Tuning a nanobody against ribosomal protein L7

The target is 50S ribosomal protein L7 from Ruminococcus, or possibly one domain of it: MRRWNMHYRQNWQGILSICRKAGKLAMGLEPTKDAMYCGTVSGVLVASDASAKTRKEAAFYCGQAQVPCLELAFTKADFAQMIGRGSGVLAICDDGFFRKMQLLAEQEKQEPRGEA

The starting binder is a nanobody of 126 residues: QVQLVESGGGLVQAGGSLRLSCAASGRTFSIKTLGWFRQAPGKEREIVGAIRWSRGITYYADSVRGRVTISRDYAQNTVYLQMNSLKPEDTAVYYCAAYLRGGSGGGNPQKGYDYWGQGTQVTVSS

Backbone model:
Amino acid sequence: MRRWNMHYRQNWQGILSICRKAGKLAMGLEPTKDAMYCGTVSGVLVASDASAKTRKEAAFYCGQAQVPCLELAFTKADFAQMIGRGSGVLAICDDGFFRKMQLLAEQEKQEPRGEA
Amino acid sequence: QVQLVESGGGLVQAGGSLRLSCAASGRTFSIKTLGWFRQAPGKEREIVGAIRWSRGITYYADSVRGRVTISRDYAQNTVYLQMNSLKPEDTAVYYCAAYLRGGSGGGNPQKGYDYWGQGTQVTVSS
């Protein structure tokens, strides 16, 4: 079921797919922790249906690394449809990609939805 | 284009200490993170730790946590790896490497370290 403007979802799928193809996407809590450990994370995305434990751990690591942690309205199932794997946490290991994702996330707050 | 030169390796007795240096030159403003890695004979290269270039936030591998400290001299563009309580299993060639802003790494951050020094040998005798 679509919950978003089709352009908004397609924009997210596009940038996430390119980020993954570029090797700049860590999928899951443990790969995110490993990337944090190496100091390469620019920011983190959290699925709307991530467990409370996952959200708490993601926020903790982001605080330690002083990087943004963005909670999105996309579910793990949405991420699975977009990039082939449904994870509650995604680490973005590129400043440029993450900045573009931050801009897209701002559109979510301003986007007229049929059931907002 | 970043150049990295390690120094400070040598022979040290178990329980001893050693400080390695990594001098960075060239387009050092492009560095996001400088990492220390090591490779023992017959083993795969592994991360020791890393430091965020601009903010000085450090990260350490579990195998060395509590025994090493990474620091930076901003005036000299030099990063140090202070190693204490050394063990024979710390014997390896130690490398510094740079992860640049906009680098190619991602899910495997070690692959995104595009610039490497020549390495410096650390040997810990019993």

The site spans two target helices, one bearing D34 to C38 and the other F60 to A65, along with neighboring loops and strands. It offers both nonpolar side chains and backbone groups that can form hydrogen bonds. At the start, the nanobody's CDR1 loop meets target G39, CDR2 reaches across both helices, and CDR3 touches target G23, K24, C38 and T40.

Residues are numbered sequentially along each chain, not by an antibody scheme. All structures and binding effects here are computed, not measured in a laboratory. Each trial changes the best design so far, called the template.

Trial 1. With A50->I/S104->Q/G107->I, predicted binding gets much better. Binder A50 only grazes target C38, whereas I50 rests against the ring of target Y37. Position 107 trades a backbone hydrogen bond with target G23 for nonpolar packing on target A26, A35 and C93, while binder Q104 finds no lasting partner. Binder T33 also moves its hydrogen bond from the backbone of target G39 to that of C38. The added nonpolar contact plausibly helps, but no single change can take the credit. All three enter the template.

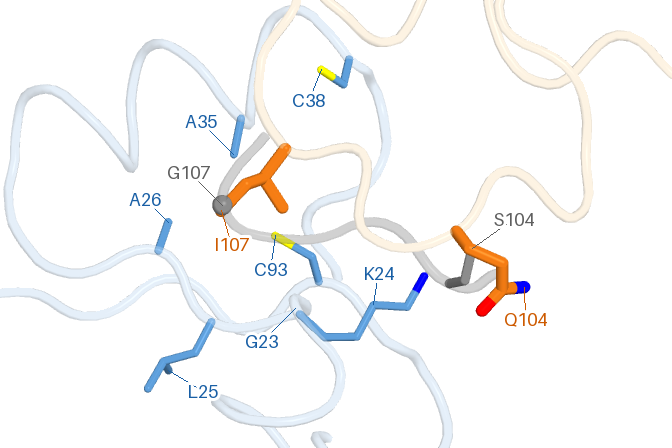
G107->I/S104->Q near target G23, A26, A35 and C93, with old side chains in gray, new ones in orange and target residues in blue. Each close-up shows one of several predicted models, with close polar atoms joined by dashes; the discussion ignores those that don't recur across predictions.

Trial 2. The Y59->L variant looks like a far better binder than the template in the prediction. Both side chains touch target M36, Y37 and Q64, but leucine exchanges target A65 for Y61. Binder I57 picks up target A65, binder Y113 settles against target C38, and binder R65 swaps a hydrogen bond to target Q64 for contact with F60. The smaller leucine may let the surfaces fit more closely. It is carried forward.

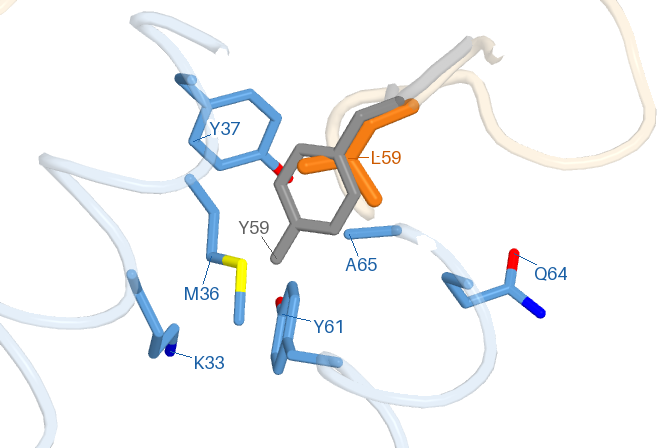
Y59->L among target M36, Y37, Y61, Q64 and A65.

Trial 3. For R52->W, the computed verdict is strongly detrimental. Binder R52 lies against target G39. Tryptophan keeps that contact and adds target A65 and V67, so the contacts alone do not explain the loss. A rigid, bulky ring may suit this loop less well than a flexible, polar side chain. The template keeps R52.

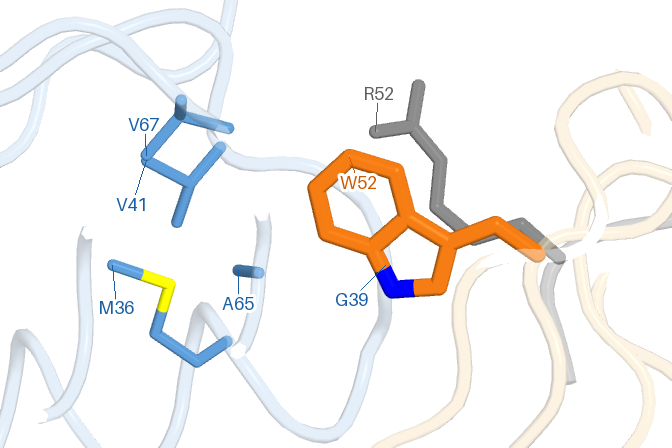
R52->W beside target G39, A65 and V67.

Trial 4. Next is the N108->G variant, whose predicted binding is on par with the template's. Asparagine only brushes target C38, and glycine is similarly marginal beside target D34 and C38, so there seems to be little to lose. Binder I107 slips off target A26 and A35 without evident cost. The template is unchanged.

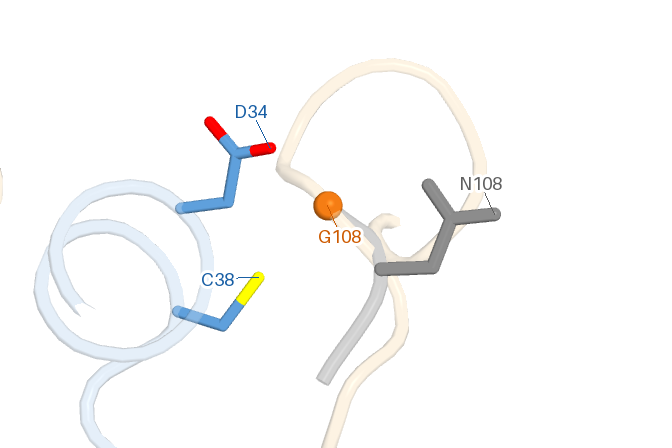
N108->G near target D34 and C38.

Trial 5. When it comes to T33->V, modelled binding gets much worse. Threonine touches target C38 and hydrogen bonds to its backbone. Valine has nearly the same shape but no hydroxyl, and it sits against target G39 instead. Binder K32 and R52 also lose their respective contacts with target T40 and G39. The hydroxyl probably holds this part of the binder in register, and T33 stays.

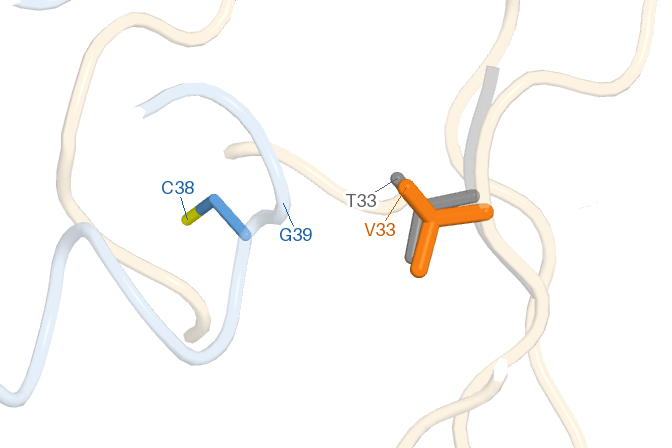
T33->V beside target C38 and G39.

Trial 6. The K32->L/T33->F/I107->M variant is predicted to be a far worse binder than the template. In the template, K32 touches target T40, T33 bonds to target C38, and I107 covers target A26, A35 and C93. The variant cannot be placed reliably on the target, so its contacts are unknown. Losing the threonine hydroxyl is a reasonable suspect, given trial 5, but the other changes may contribute. None is kept.

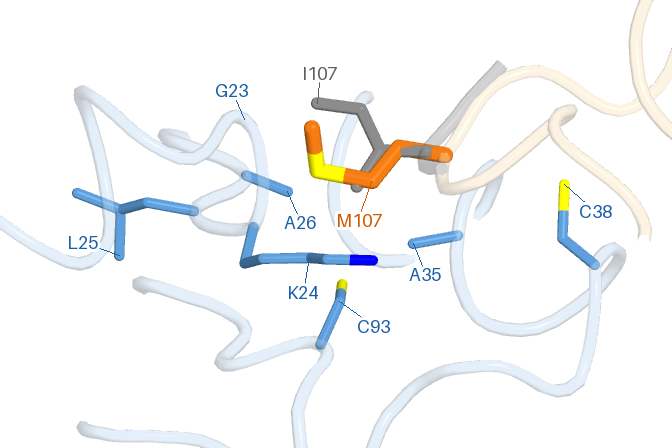
I107->M with target A26, A35 and C93.

Trial 7. The computed verdict on I50->P is heavily unfavorable. Proline keeps isoleucine's contact with target Y37 and adds C38 and G39. Binder K32 leaves target T40 for a salt bridge with target D95, and the backbone of binder G103 bonds to target K24. However, binder T33 abandons target C38 and bonds to G39 again. That shift, or proline's constraint on the backbone, may outweigh the gains. I50 remains.

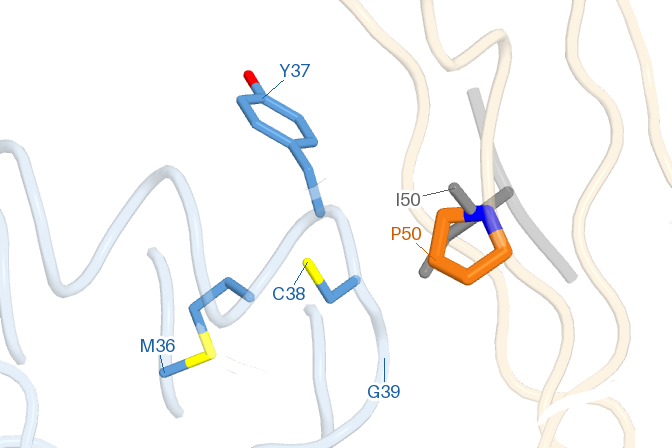
I50->P next to target Y37, C38 and G39.

Trial 8. Here the variant is I50->L/L59->I/Y113->G, and its expected binding is much weaker than the template's. All three original residues engage target Y37, with I50 and L59 packing against it and Y113 hydrogen bonding to its backbone. The changes reshape two side chains and remove the third. No dependable bound structure emerges, so the loss cannot be divided among them. The template stands.

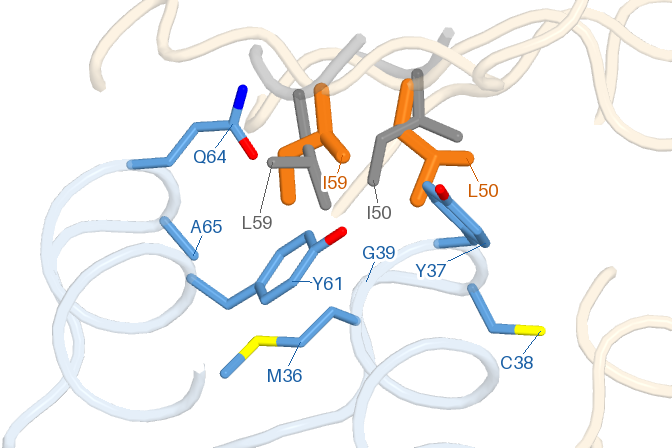
L59->I/I50->L around target M36, Y37, Y61 and Q64.

Trial 9. With I57->F, predicted binding falls sharply. Isoleucine touches both target A65 and Q66, while phenylalanine reaches only Q66. Binder D62 also loses its hydrogen bond to target Y61. A compact, branched side chain seems to fit the end of this helix better than a flat ring, and the change is dropped.

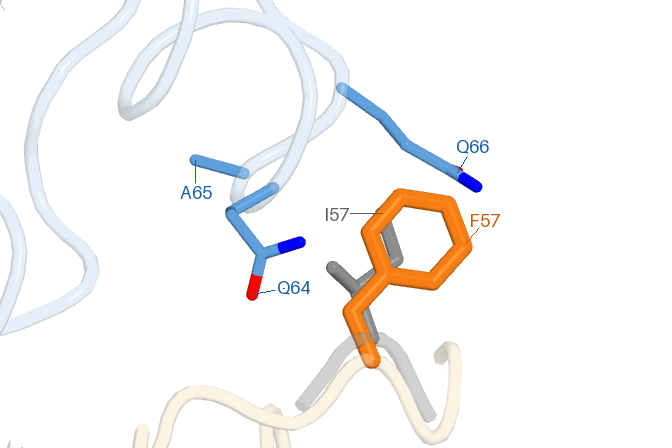
I57->F near target Q64, A65 and Q66.

Trial 10. As modelled, the I57->R variant looks like a worse binder than the template. Arginine lies against target Q66 and hydrogen bonds to both its side chain and its backbone, but it too gives up target A65. The new bonds may explain why it costs less than phenylalanine. Both results suggest that the nonpolar fit at target A65 matters, and I57 is retained.

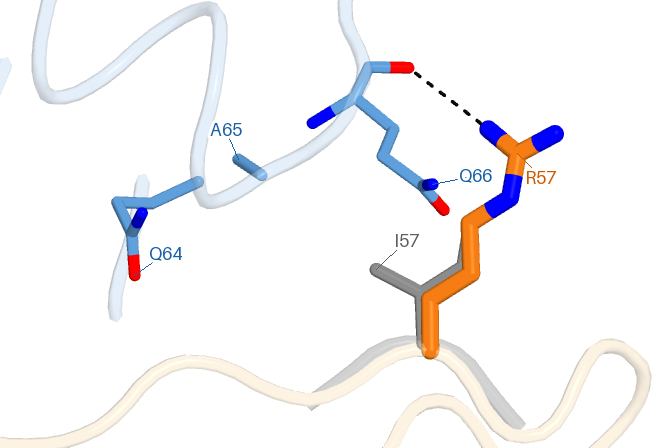
I57->R near target Q64, A65 and Q66.

Trial 11. For T33->W/I50->W/P109->K, the predicted effect is severely detrimental. The template residues gather around one target helix, with T33 on target C38, I50 on target Y37, and P109 on target D34 and C38. The variant has no trustworthy position on the target. Two tryptophans could crowd this helix, and replacing proline could loosen CDR3, but both ideas are conjecture. All three changes are discarded.

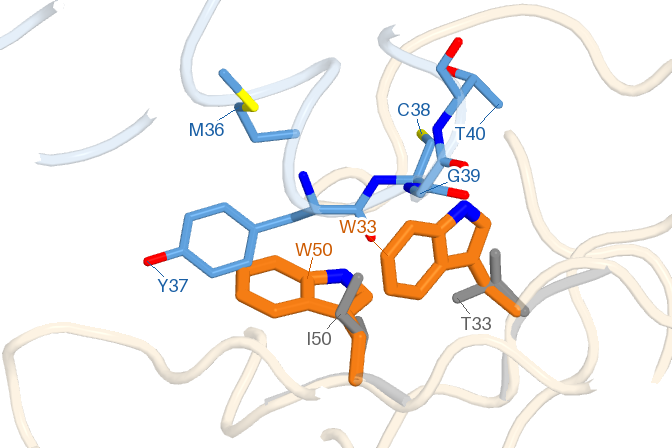
T33->W/I50->W by target Y37, C38 and G39, with the variant laid onto the earlier design's pose.

Trial 12. The variant assessed here is Y99->F, and its computed binding is about level with the template's. Either ring rests on target C38 and T40. The tyrosine hydroxyl therefore appears dispensable, unlike the hydroxyl of binder T33. With no clear gain, the template keeps Y99.

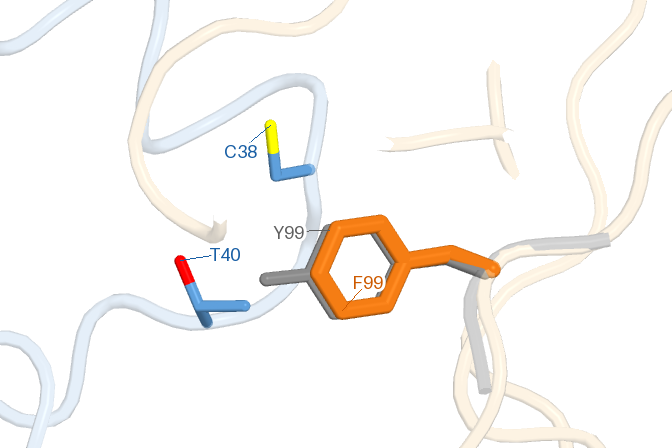
Y99->F beside target C38 and T40.

Trial 13. When it comes to N108->F, predicted binding stays about where it is. Asparagine hardly reaches target C38, whereas phenylalanine spreads over target A26, P31, D34 and A35. Binder I107 meanwhile loses target A35 and gains K24. The two neighbors may be competing for one patch, which would explain why the extra contact brings no clear benefit. N108 stays.

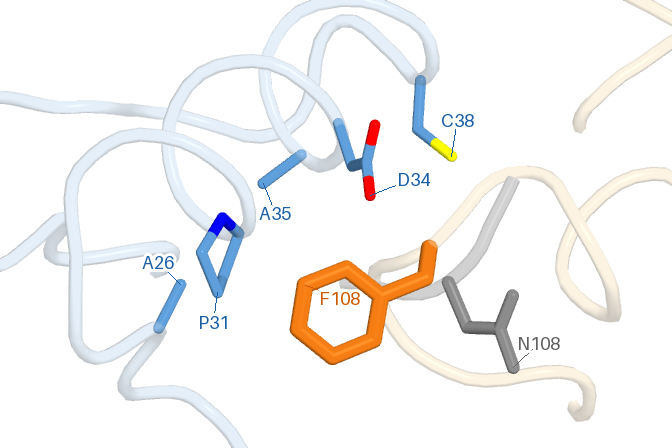
N108->F with target A26, P31, D34 and A35.

Trial 14. The Y113->S variant looks like a much poorer binder than the template in the prediction. Tyrosine leans on target C38 and hydrogen bonds to the backbone of target Y37. Serine also has a hydroxyl, but it is presumably too short to deliver it, and it makes no stable contact. Binder Y99 loses target T40, and binder D62 loses its bond to target Y61. Y113 is kept.

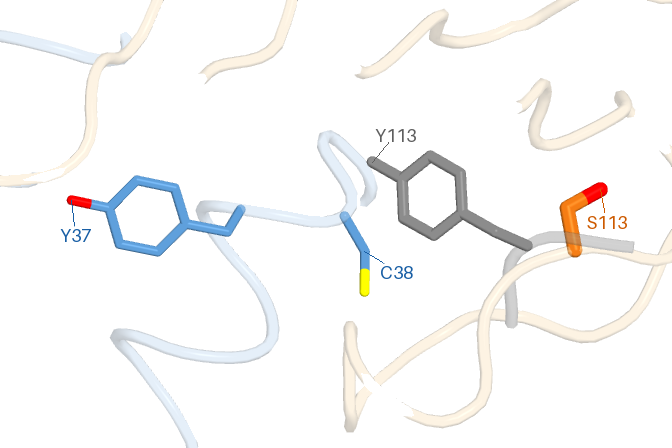
Y113->S beside target Y37 and C38.

Trial 15. On I50->L, the computed verdict is strongly detrimental. Both isomers touch target Y37, but with leucine, binder T33 loses its bond and packing with target C38, and binder K32 comes off target T40. Proline causes the same losses in trial 7. Isoleucine, which branches closer to the backbone than leucine, may help position the neighboring CDR1 loop. It stays in the template.

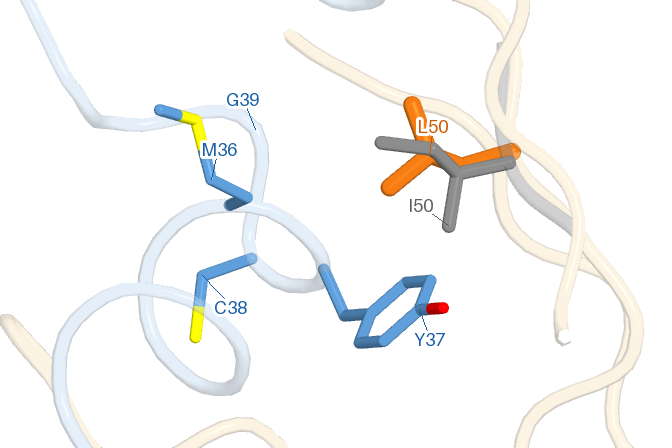
I50->L next to target M36, Y37, C38 and G39.

Trial 16. For the Y99->D/G106->E/I107->S variant, modelled binding is far weaker than the template's. Position 99 loses its packing on target C38 and T40, position 106 its backbone hydrogen bond to target T40, and position 107 its nonpolar patch. The replacements only skim the surface, and binder T33 and K32 lose their contacts too. Stripping away nonpolar surface while placing a glutamate near acidic target D34 is a plausible cause, though the effects are not separated. None is adopted.

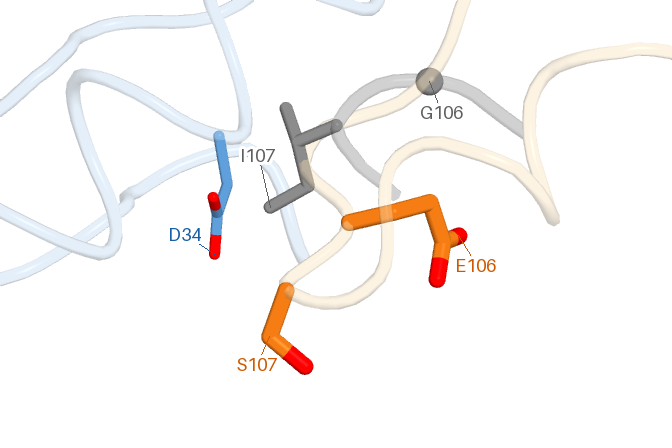
I107->S/G106->E near target D34, with the old binder laid onto the new pose.

Trial 17. With G106->A, predicted binding gets better. Glycine makes a backbone hydrogen bond to target T40, while alanine merely grazes target C38, so these contacts do not account for the gain. Alanine allows fewer backbone conformations and may steady CDR3 beside binder I107. The change joins the template.

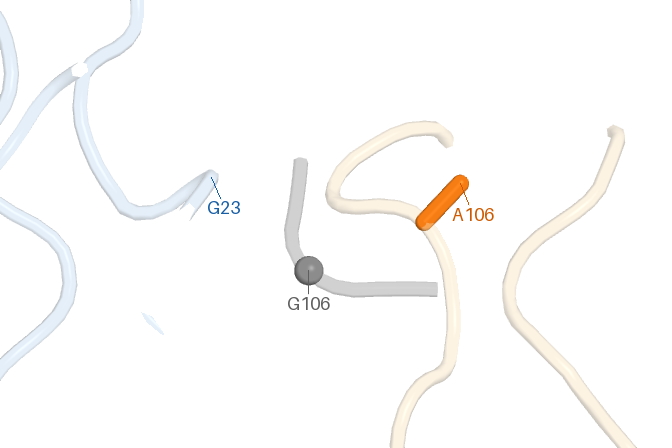
G106->A with target G23.

The best design carries A50->I/Y59->L/S104->Q/G106->A/G107->I. It is predicted to bind far better than the start, and its interface is modelled with confidence.

Its sequence is: QVQLVESGGGLVQAGGSLRLSCAASGRTFSIKTLGWFRQAPGKEREIVGIIRWSRGITLYADSVRGRVTISRDYAQNTVYLQMNSLKPEDTAVYYCAAYLRGGQGAINPQKGYDYWGQGTQVTVSS

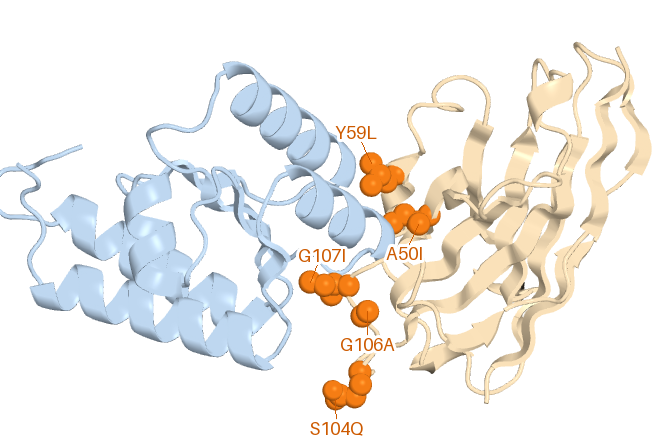
The whole final complex, with the target in pale blue, the binder in pale orange and side chains that differ from the start as orange spheres.

What does this target want from a binder? The predictions favor a close fit around target Y37 and C38, with hydrogen bonds to their backbone. On the binder, that means a small hydroxyl-bearing threonine at 33 and the long reach of tyrosine at 113. Around them, the favored packing comes from isoleucine at 50 and leucine at 59 against target Y37, and isoleucine at 57 against target A65 and Q66.

Binder R52 does better beside target G39 than tryptophan, either tyrosine or phenylalanine serves at binder position 99, and alanine is preferred to glycine at 106. Binder I107 covers target A26, A35, T40 and C93 in the final design, although its benefit is never tested alone. Binder position 108 tolerates both glycine and phenylalanine.

The predictions argue against bulky rings at binder positions 52 and 57, removing the hydroxyl at 33, shortening 113, and even swapping isoleucine for leucine at 50. Extra contacts alone are a poor guide, so check what each change does to its neighbors, especially the bond between binder T33 and target C38.